The difficulty of this site was that it is greasy and charged at once. A small nonpolar ridge and a few shallow alanine and glycine surfaces offer a binder somewhere to bury side chains, but lysines and glutamates stand close around them. A binder had to cover the nonpolar parts without stranding a charge there, and still answer the charges at the rim. The target was a helix-hairpin-helix domain-containing protein from Gammaproteobacteria, and the binder was a nanobody. No binding was measured for this document: every structure and every effect described is a computed prediction.

Target sequence: MTLSLGALAATVNINAADAETLSKELKGIGPVKAAAIVEYRKHHGAFSSPDQLTQVEGIGVKLLELNRARIVVREQE

Starting nanobody sequence: QVQLQESGGGLVQAGGSLRLSCAASGRTSSIKDMAWFRQTPGKEREFVAAIWLSGGSTLYADSVKGRLTISRGNAKNTVSLQMNVLKPDDTAVYYCAAEAGSYDGVTSYWGQGTQVTVSS

Computed backbone of the complex, before any changes:
């Protein structure tokens, strides 16, 4: 694999995406959990890694692992 | 499969209080969380508060923290939003939402909305 900077297709940046996009792109995440993600990053600052998603109320390890391949914390170049 | 019905909206003076209720009916056993959103004309729907039913944990938007309280209602499958120290900026249609889900998906349900008007 020669390209290392591109994200996989169909990824979502959890620091930039709005709640509508989060709920459409992340499995098991509806409008309430999507709002919780947005509220979390407003209060605690940007996520440093996908693992921090489990600090959001209502999102546990199972939901994180279900979505891990879809999540980025930085924009693609 | 789930119906949500809001009630308790109305007109109130600034500094006053209202209590909204949302009753869920139908196949409610799969509901995991319930929430309130609000919308003013010409703006996108805005998150207000949420409650996770299994643990009772709550979450609030900054604009309402300390003034609005979400809780379970007295009736089964009911949540309430106690609204205190209301401001004109709280004027909106308030929508109840619920999320029901399984490991592979989530289904979201919305009520019809109830108008809250806060006059100065």
């Amino acid at each position: 694999m020669t390209l290392s900077l591109g994200a996989l297709a169909a990824t979502v940046n959890i620091n930039a995406a709005d709640a509508e996009t989060l709920s459409k792109e992340l499995k098991g995440i509806g409008p309430v959990k999507a709002a919780a993600i947005v509220e979390y990053r407003k209060h605690h600052g940007a996520f440093s890694s996908p693992d921090q998603l489990t600090q959001v109320e209502g999102i546990g390890v199972k939901l994180l692992e279900l979505n891990r391949a879809r999540i980025v914390v930085r924009e693609q170049e | 499969q789930v119906q949500l019905q809001e009630s308790g909206g109305g007109l109130v003076q600034a500094g006053g209080s209202l209590r909204l209720s949302c009753a869920a009916s139908g196949r409610t056993s799969s509901i995991k969380d319930m929430a309130w959103f609000r919308q003013t004309p010409g703006k996108e729907r805005e998150f207000v508060a949420a409650i996770w039913l299994s643990g009772g944990s709550t979450l609030y938007a900054d604009s309402v923290k300390g003034r609005l309280t979400i809780s379970r209602g007295n009736a089964k499958n009911t949540v309430s939003l106690q609204m205190n120290v209301l401001k004109p900026d709280d004027t909106a249609v308030y929508y109840c939402a619920a999320e029901a889900g399984s490991y592979d998906g989530v289904t979201s349900y919305w009520g019809q909305g109830t108008q809250v008007t806060v006059s100065s």

Residues are numbered sequentially along each chain. In the starting model, the binder's F37, S108 and W110 lay against target P31, with F37 also reaching V32. Binder A35, D33 and E99 met V32 too, and both acids formed salt bridges with target K33. Binder W52, S57 and L59 covered the area around target A36, E39 and E57, while V106 sat on G28. This design was the first template.

## Step 1: A35→I with L59→K

Consider A35→I (CDR1) together with L59→K (CDR2), a pair predicted to worsen binding by a large margin; the template stayed as it was. Binder A35 had rested on target V32, and I35 moved to P31. L59 had covered target A36 and E39, whereas K59 made only slight contact with E57. The whole pose shifted, and D33 lost its salt bridge with K33. New salt bridges from binder E44 and R45 to target R41 and E20 evidently did not compensate. The pair leaves the two contributions unseparated.

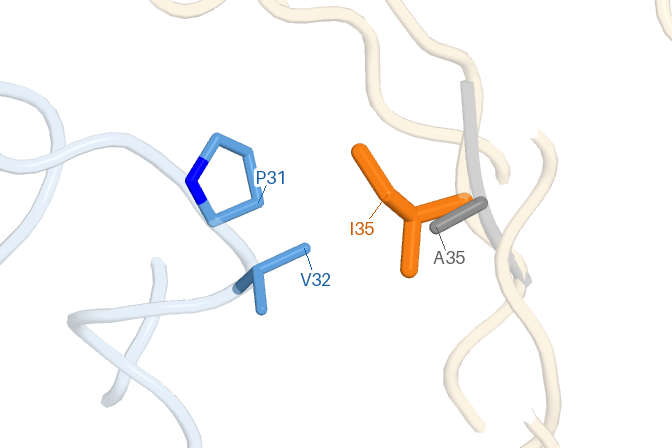
A35→I near target P31 and V32, with the old side chain in gray, the new one in orange and the target's residues in blue. Each close-up shows one of several predicted models, with close polar atoms joined by dashes; some don't hold up in repeat predictions, and the text doesn't count them.

## Step 2: S29→F with S108→D

After S29→F (CDR1) and S108→D (CDR3), the binder was predicted to show a loss in affinity relative to the template, which was kept. Neither S29 nor F29 held a steady target contact. S108 and D108 both sat against target P31, but the aspartate put a charge beside a nonpolar proline, a likely mismatch. Binder E99 also lost its contact with G30. The two changes were not tested apart.

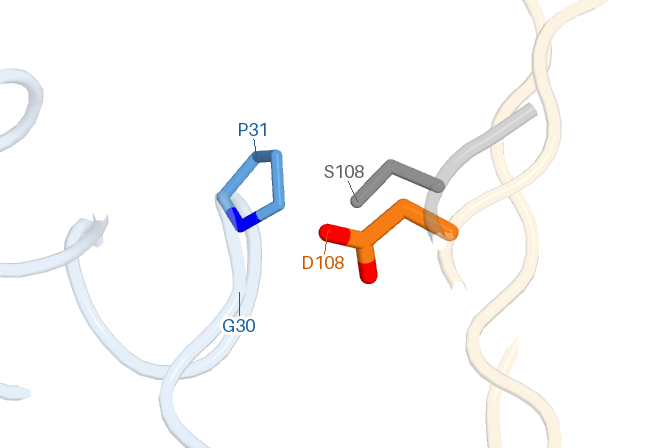
S108→D beside target G30 and P31.

## Step 3: L59→K

With L59→K alone, target binding was predicted to be strongly diminished, and the template was retained. L59 had buried its nonpolar side chain against target A36 and E39. The model of K59 was too uncertain to read contacts from. A plausible reason is that lysine gave up greasy cover over A36 for a charge, and that nearby E39 did not make up for it. This change alone was enough for a large predicted loss, so it may account for much of step 1.

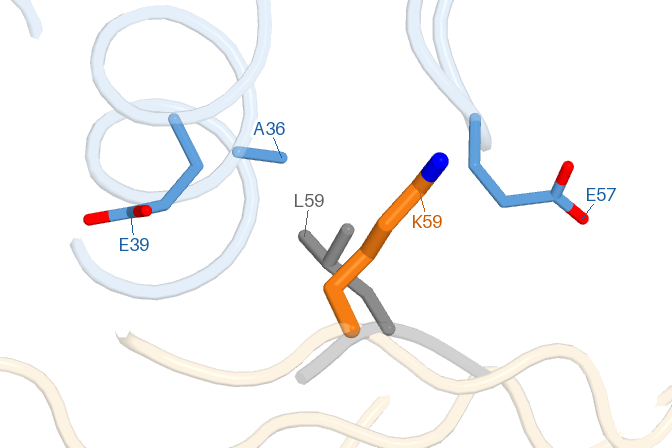
L59→K near target A36, E39 and E57.

## Step 4: W52→Y

Consider W52→Y in CDR2, which was predicted to worsen binding; the template did not change. W52 had spread over target A36, E57 and G58. Y52 kept E57 and G58 and gained a hydrogen bond to the backbone of E57, but lost A36. Tyrosine is aromatic too, but smaller, so the likely cost was nonpolar coverage that one polar contact did not repay.

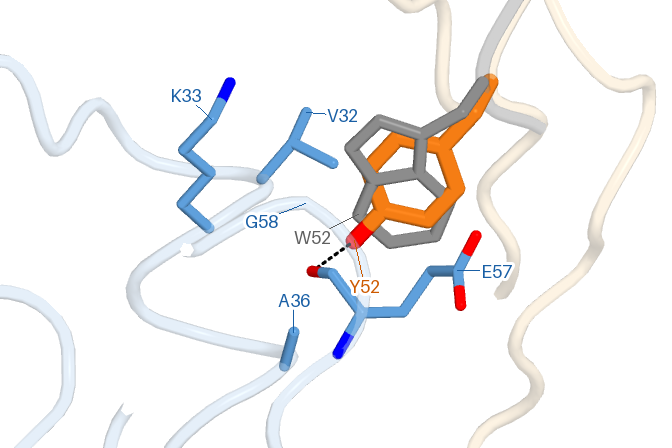
W52→Y near target V32, K33, A36, E57 and G58.

## Step 5: V106→I

After V106→I in CDR3, the binder was predicted to show parity in affinity with the template, which was left in place. V106 and I106 both rested on target G28. The extra carbon reached no additional target residue, which probably explains why so little changed.

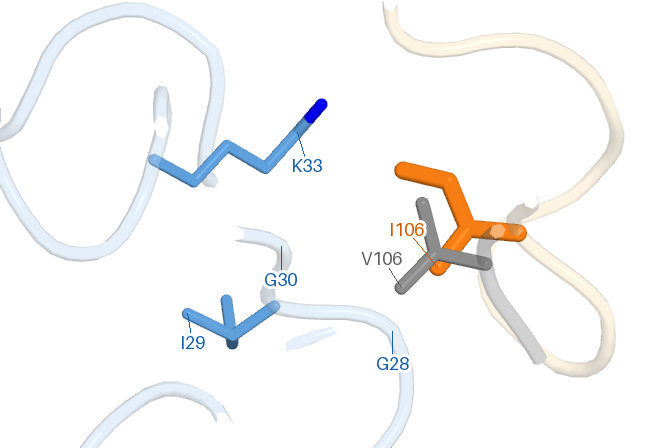
V106→I near target G28, I29, G30 and K33.

## Step 6: W52→R with S108→D

With W52→R and S108→D combined, target binding was predicted to be greatly diminished, so the template stood. W52 had covered target A36, E57 and G58, and S108 had touched P31. Neither replacement could be placed reliably. Arginine might have been expected to pair with E57, but the likelier story is that losing the broad aromatic surface mattered more. The share due to D108 is unknown.

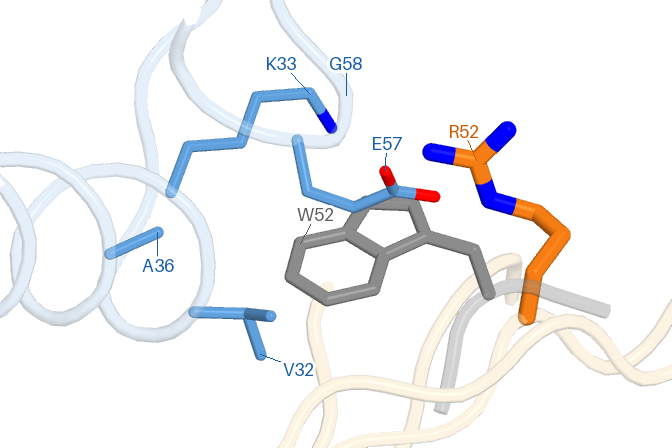
W52→R near target V32, K33, A36, E57 and G58.

## Step 7: A35→E

Consider A35→E in CDR1, predicted to worsen binding by a large margin; the template was not replaced. The small, nonpolar A35 had fitted against target V32. E35 brought a longer, negatively charged side chain to that spot, and its contacts could not be modelled with confidence. Charge and bulk facing a valine are the probable problem, even with target K33 nearby.

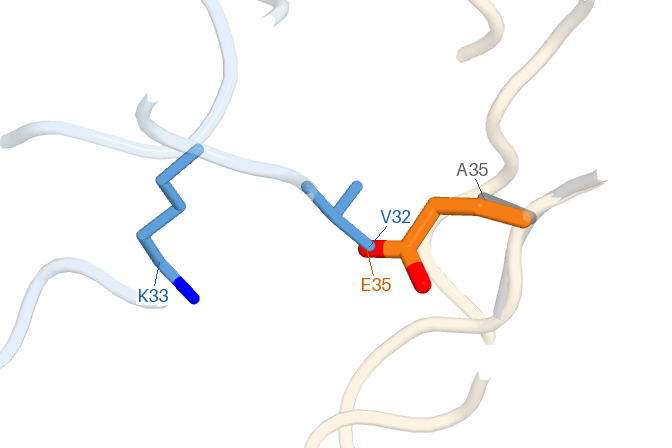
A35→E near target V32 and K33.

## Step 8: D33→Y

After D33→Y, also in CDR1, the binder was predicted to show a loss in affinity relative to the template, which was kept. D33 had touched target V32 and formed a salt bridge with K33. Y33 still covered V32, and both touched and hydrogen-bonded to K33. However, binder E99 lost its own salt bridge with K33, and S57 lost contact with E57. K33 was thus left without an acidic partner, which may explain the loss.

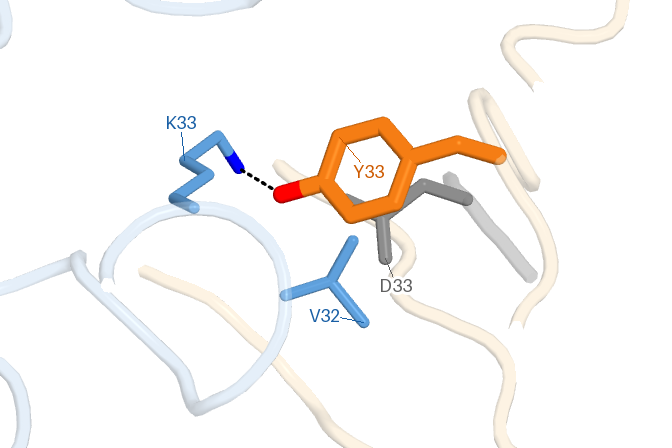
D33→Y near target V32 and K33.

## Step 9: W52→Y with S108→R

With W52→Y and S108→R together, target binding was predicted to be sharply diminished, and the template remained. W52 had covered target A36, E57 and G58, while S108 had met P31; the new contacts could not be resolved. W52→Y alone had a smaller predicted penalty in step 4, so R108 probably added to the harm. A large, charged side chain is a poor match for P31.

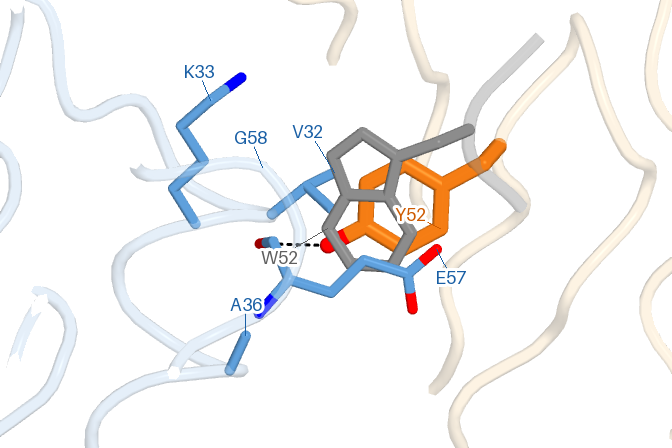
W52→Y near target V32, K33, A36, E57 and G58.

## Step 10: S57→Y with S108→L

Consider S57→Y (CDR2) with S108→L (CDR3), a pair predicted to worsen binding; the template was unchanged. S57 had hydrogen-bonded to target E57, and Y57 touched that residue without the bond. L108 stayed on P31, as S108 had, and binder F47 lost its contact with E39. The missing polar contact with E57 may have contributed, but the pair does not show which change was responsible.

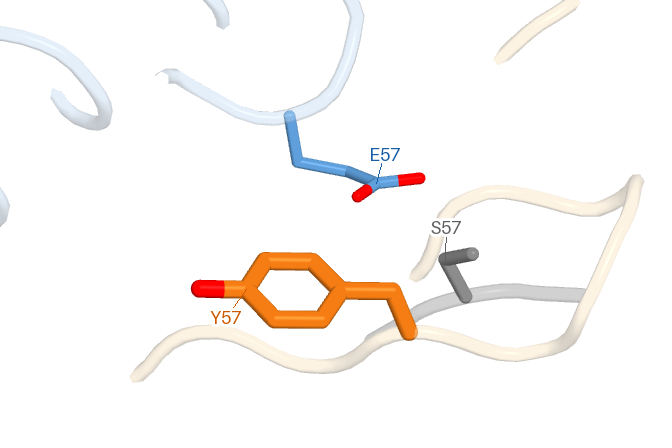
S57→Y near target E57.

## Step 11: E99→Q

After E99→Q in CDR3, the binder was predicted to show a loss in affinity relative to the template, which stayed in use. E99 had formed a salt bridge with target K33, hydrogen-bonded to the backbone of V32, and touched G30 and V32. Q99 turned to the backbone of G28 and G30. Glutamine is similar in size but neutral, so it could not replace the salt bridge, the likeliest reason for the loss.

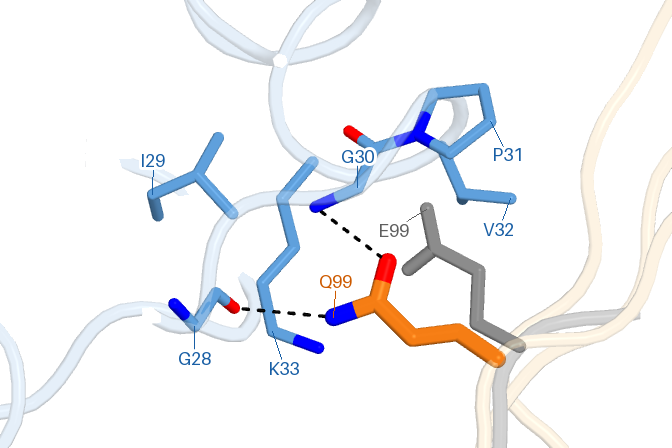
E99→Q near target G28, I29, G30, P31, V32 and K33.

## Step 12: Y103→F

With Y103→F in CDR3, target binding was predicted to be preserved, and the template was not updated. Y103 had made only marginal contact with target K62 and L66, and F103 made none that lasted. The hydroxyl apparently contributed little here, since there was little contact to lose.

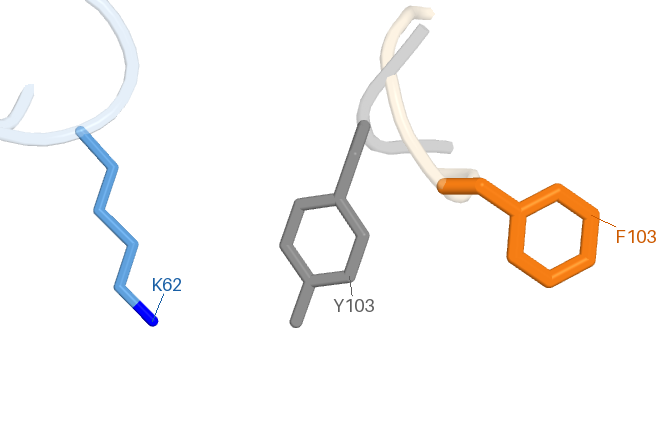
Y103→F near target K62.

## Step 13: D33→N with L53→W

Consider D33→N (CDR1) with L53→W (CDR2), a pair predicted to worsen binding; the template was kept. N33 still touched target V32 but, being neutral, lost D33's salt bridge with K33. Neither L53 nor W53 held a steady target contact. The lost charge pair is a possible cause, though the contribution of W53 cannot be separated.

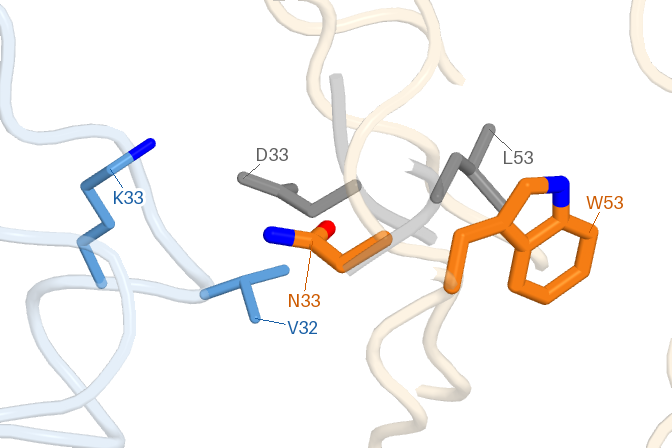
D33→N and L53→W, with target V32 and K33.

## Step 14: D33→P

After D33→P, the binder was predicted to show a gain in affinity over the template, and P33 was carried forward in a new template. P33 kept the contact with target V32 but gave up D33's salt bridge with K33. E99 still formed its own, so K33 kept an acidic partner, unlike in step 8. W52 moved from A36 to V32, and Y103 now touched K62. A nonpolar residue suits V32, but the contacts do not fully explain the gain.

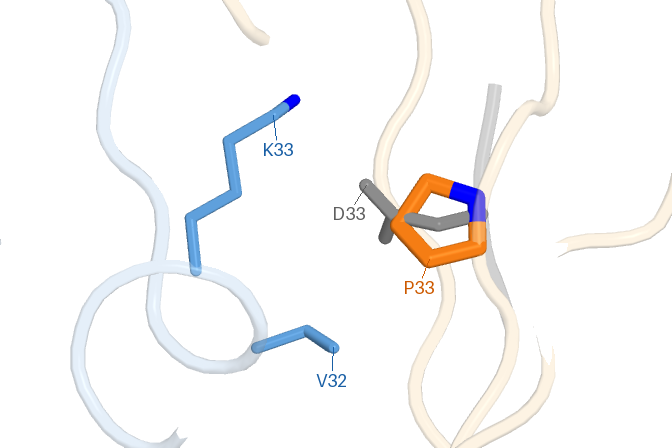
D33→P near target V32 and K33.

## Step 15: E99→Q with S108→W

With E99→Q and S108→W made on the P33 template, target binding was predicted to be severely diminished, so that template stayed. E99 had bridged to target K33, hydrogen-bonded to the backbone of V32 and K33, and touched G30, P31 and V32. S108 had sat on P31. No contacts could be trusted for Q99 or W108. Losing the negative charge probably hurt, as in step 11; the effect of W108 is unresolved.

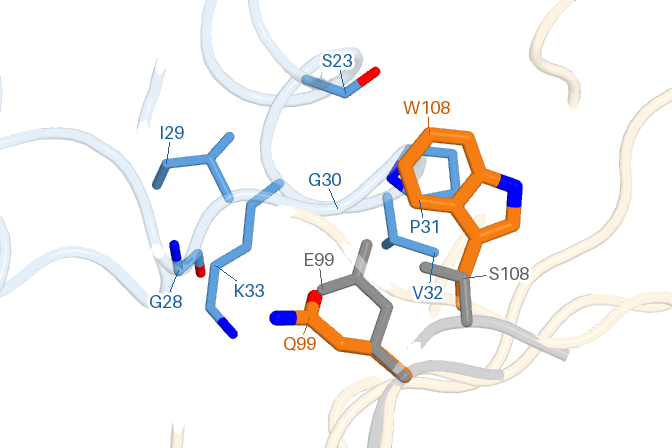
E99→Q and S108→W near target S23, G28, I29, G30, P31, V32 and K33.

## Step 16: Y103→I

Consider Y103→I, which was predicted to leave binding about where it was; the P33 template was retained. Y103 and I103 both covered target K62 and L63. An aliphatic side chain seemed to serve as well as an aromatic one, probably because both offer nonpolar surface.

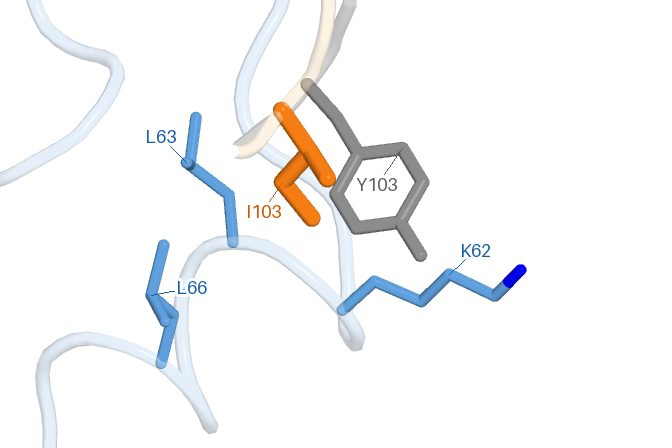
Y103→I near target K62, L63 and L66.

## Step 17: Y103→L with V106→L

After Y103→L and V106→L, both in CDR3, the binder was predicted to show a gain in affinity over the template, and both changes were carried forward. L103 kept target K62 and L63 and added L66. L106 kept G28 and added I29. Binder D104 also came to rest on L66, and E99 gained a hydrogen bond to the backbone of G30. Wider nonpolar contact is the likely reason, but the gain belongs to the pair.

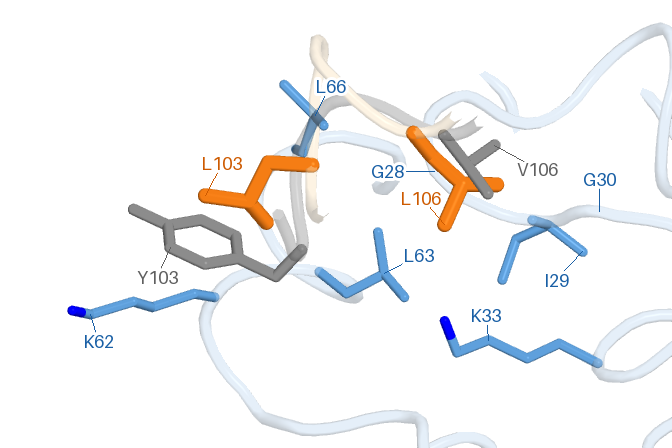
Y103→L and V106→L near target G28, I29, G30, K33, K62, L63 and L66.

The best design overall was therefore the one carrying D33→P, Y103→L and V106→L, with a large predicted improvement over the starting nanobody.

Final nanobody sequence: QVQLQESGGGLVQAGGSLRLSCAASGRTSSIKPMAWFRQTPGKEREFVAAIWLSGGSTLYADSVKGRLTISRGNAKNTVSLQMNVLKPDDTAVYYCAAEAGSLDGLTSYWGQGTQVTVSS

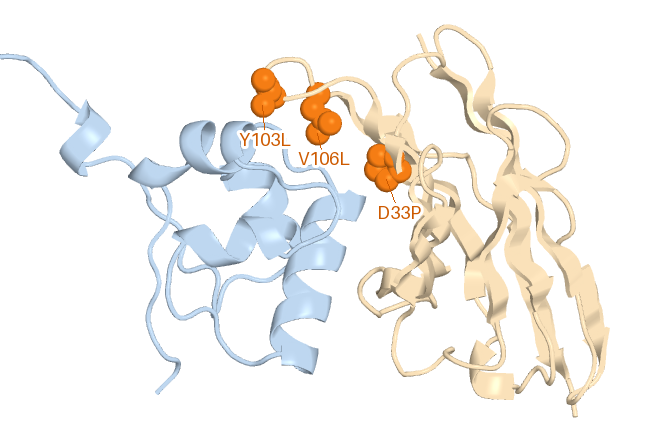
The whole final complex, with the target in pale blue, the binder in pale orange and the side chains that differ from the start as orange spheres.

## What this target wants from a binder

The predictions favor a nonpolar core with one well-placed acid. Position 99 should stay glutamate: it answers target K33 and hydrogen-bonds to the nearby backbone, and both trials of glutamine were predicted to lose binding. Position 59 calls for a greasy side chain over A36 and E39, not lysine. Position 52 favors tryptophan; tyrosine alone was predicted to be weaker, and arginine fared badly in a pair.

At position 35, alanine is the safest choice against V32. Glutamate was predicted to be very costly, while isoleucine was tried only alongside a harmful change. At position 33, proline was favored over aspartate and tyrosine; asparagine was tested only in a pair.

Near K62, L63 and L66, position 103 tolerates several nonpolar side chains. Leucine there, with leucine at 106 facing G28 and I29, gave a predicted gain, though how the two share it is unknown. Serine is the prudent choice at 108, beside P31, and at 57, beside E57. Every replacement at either site came in a losing combination, so neither site has been judged alone. Above all, the predictions advise against placing new charges on the nonpolar surface.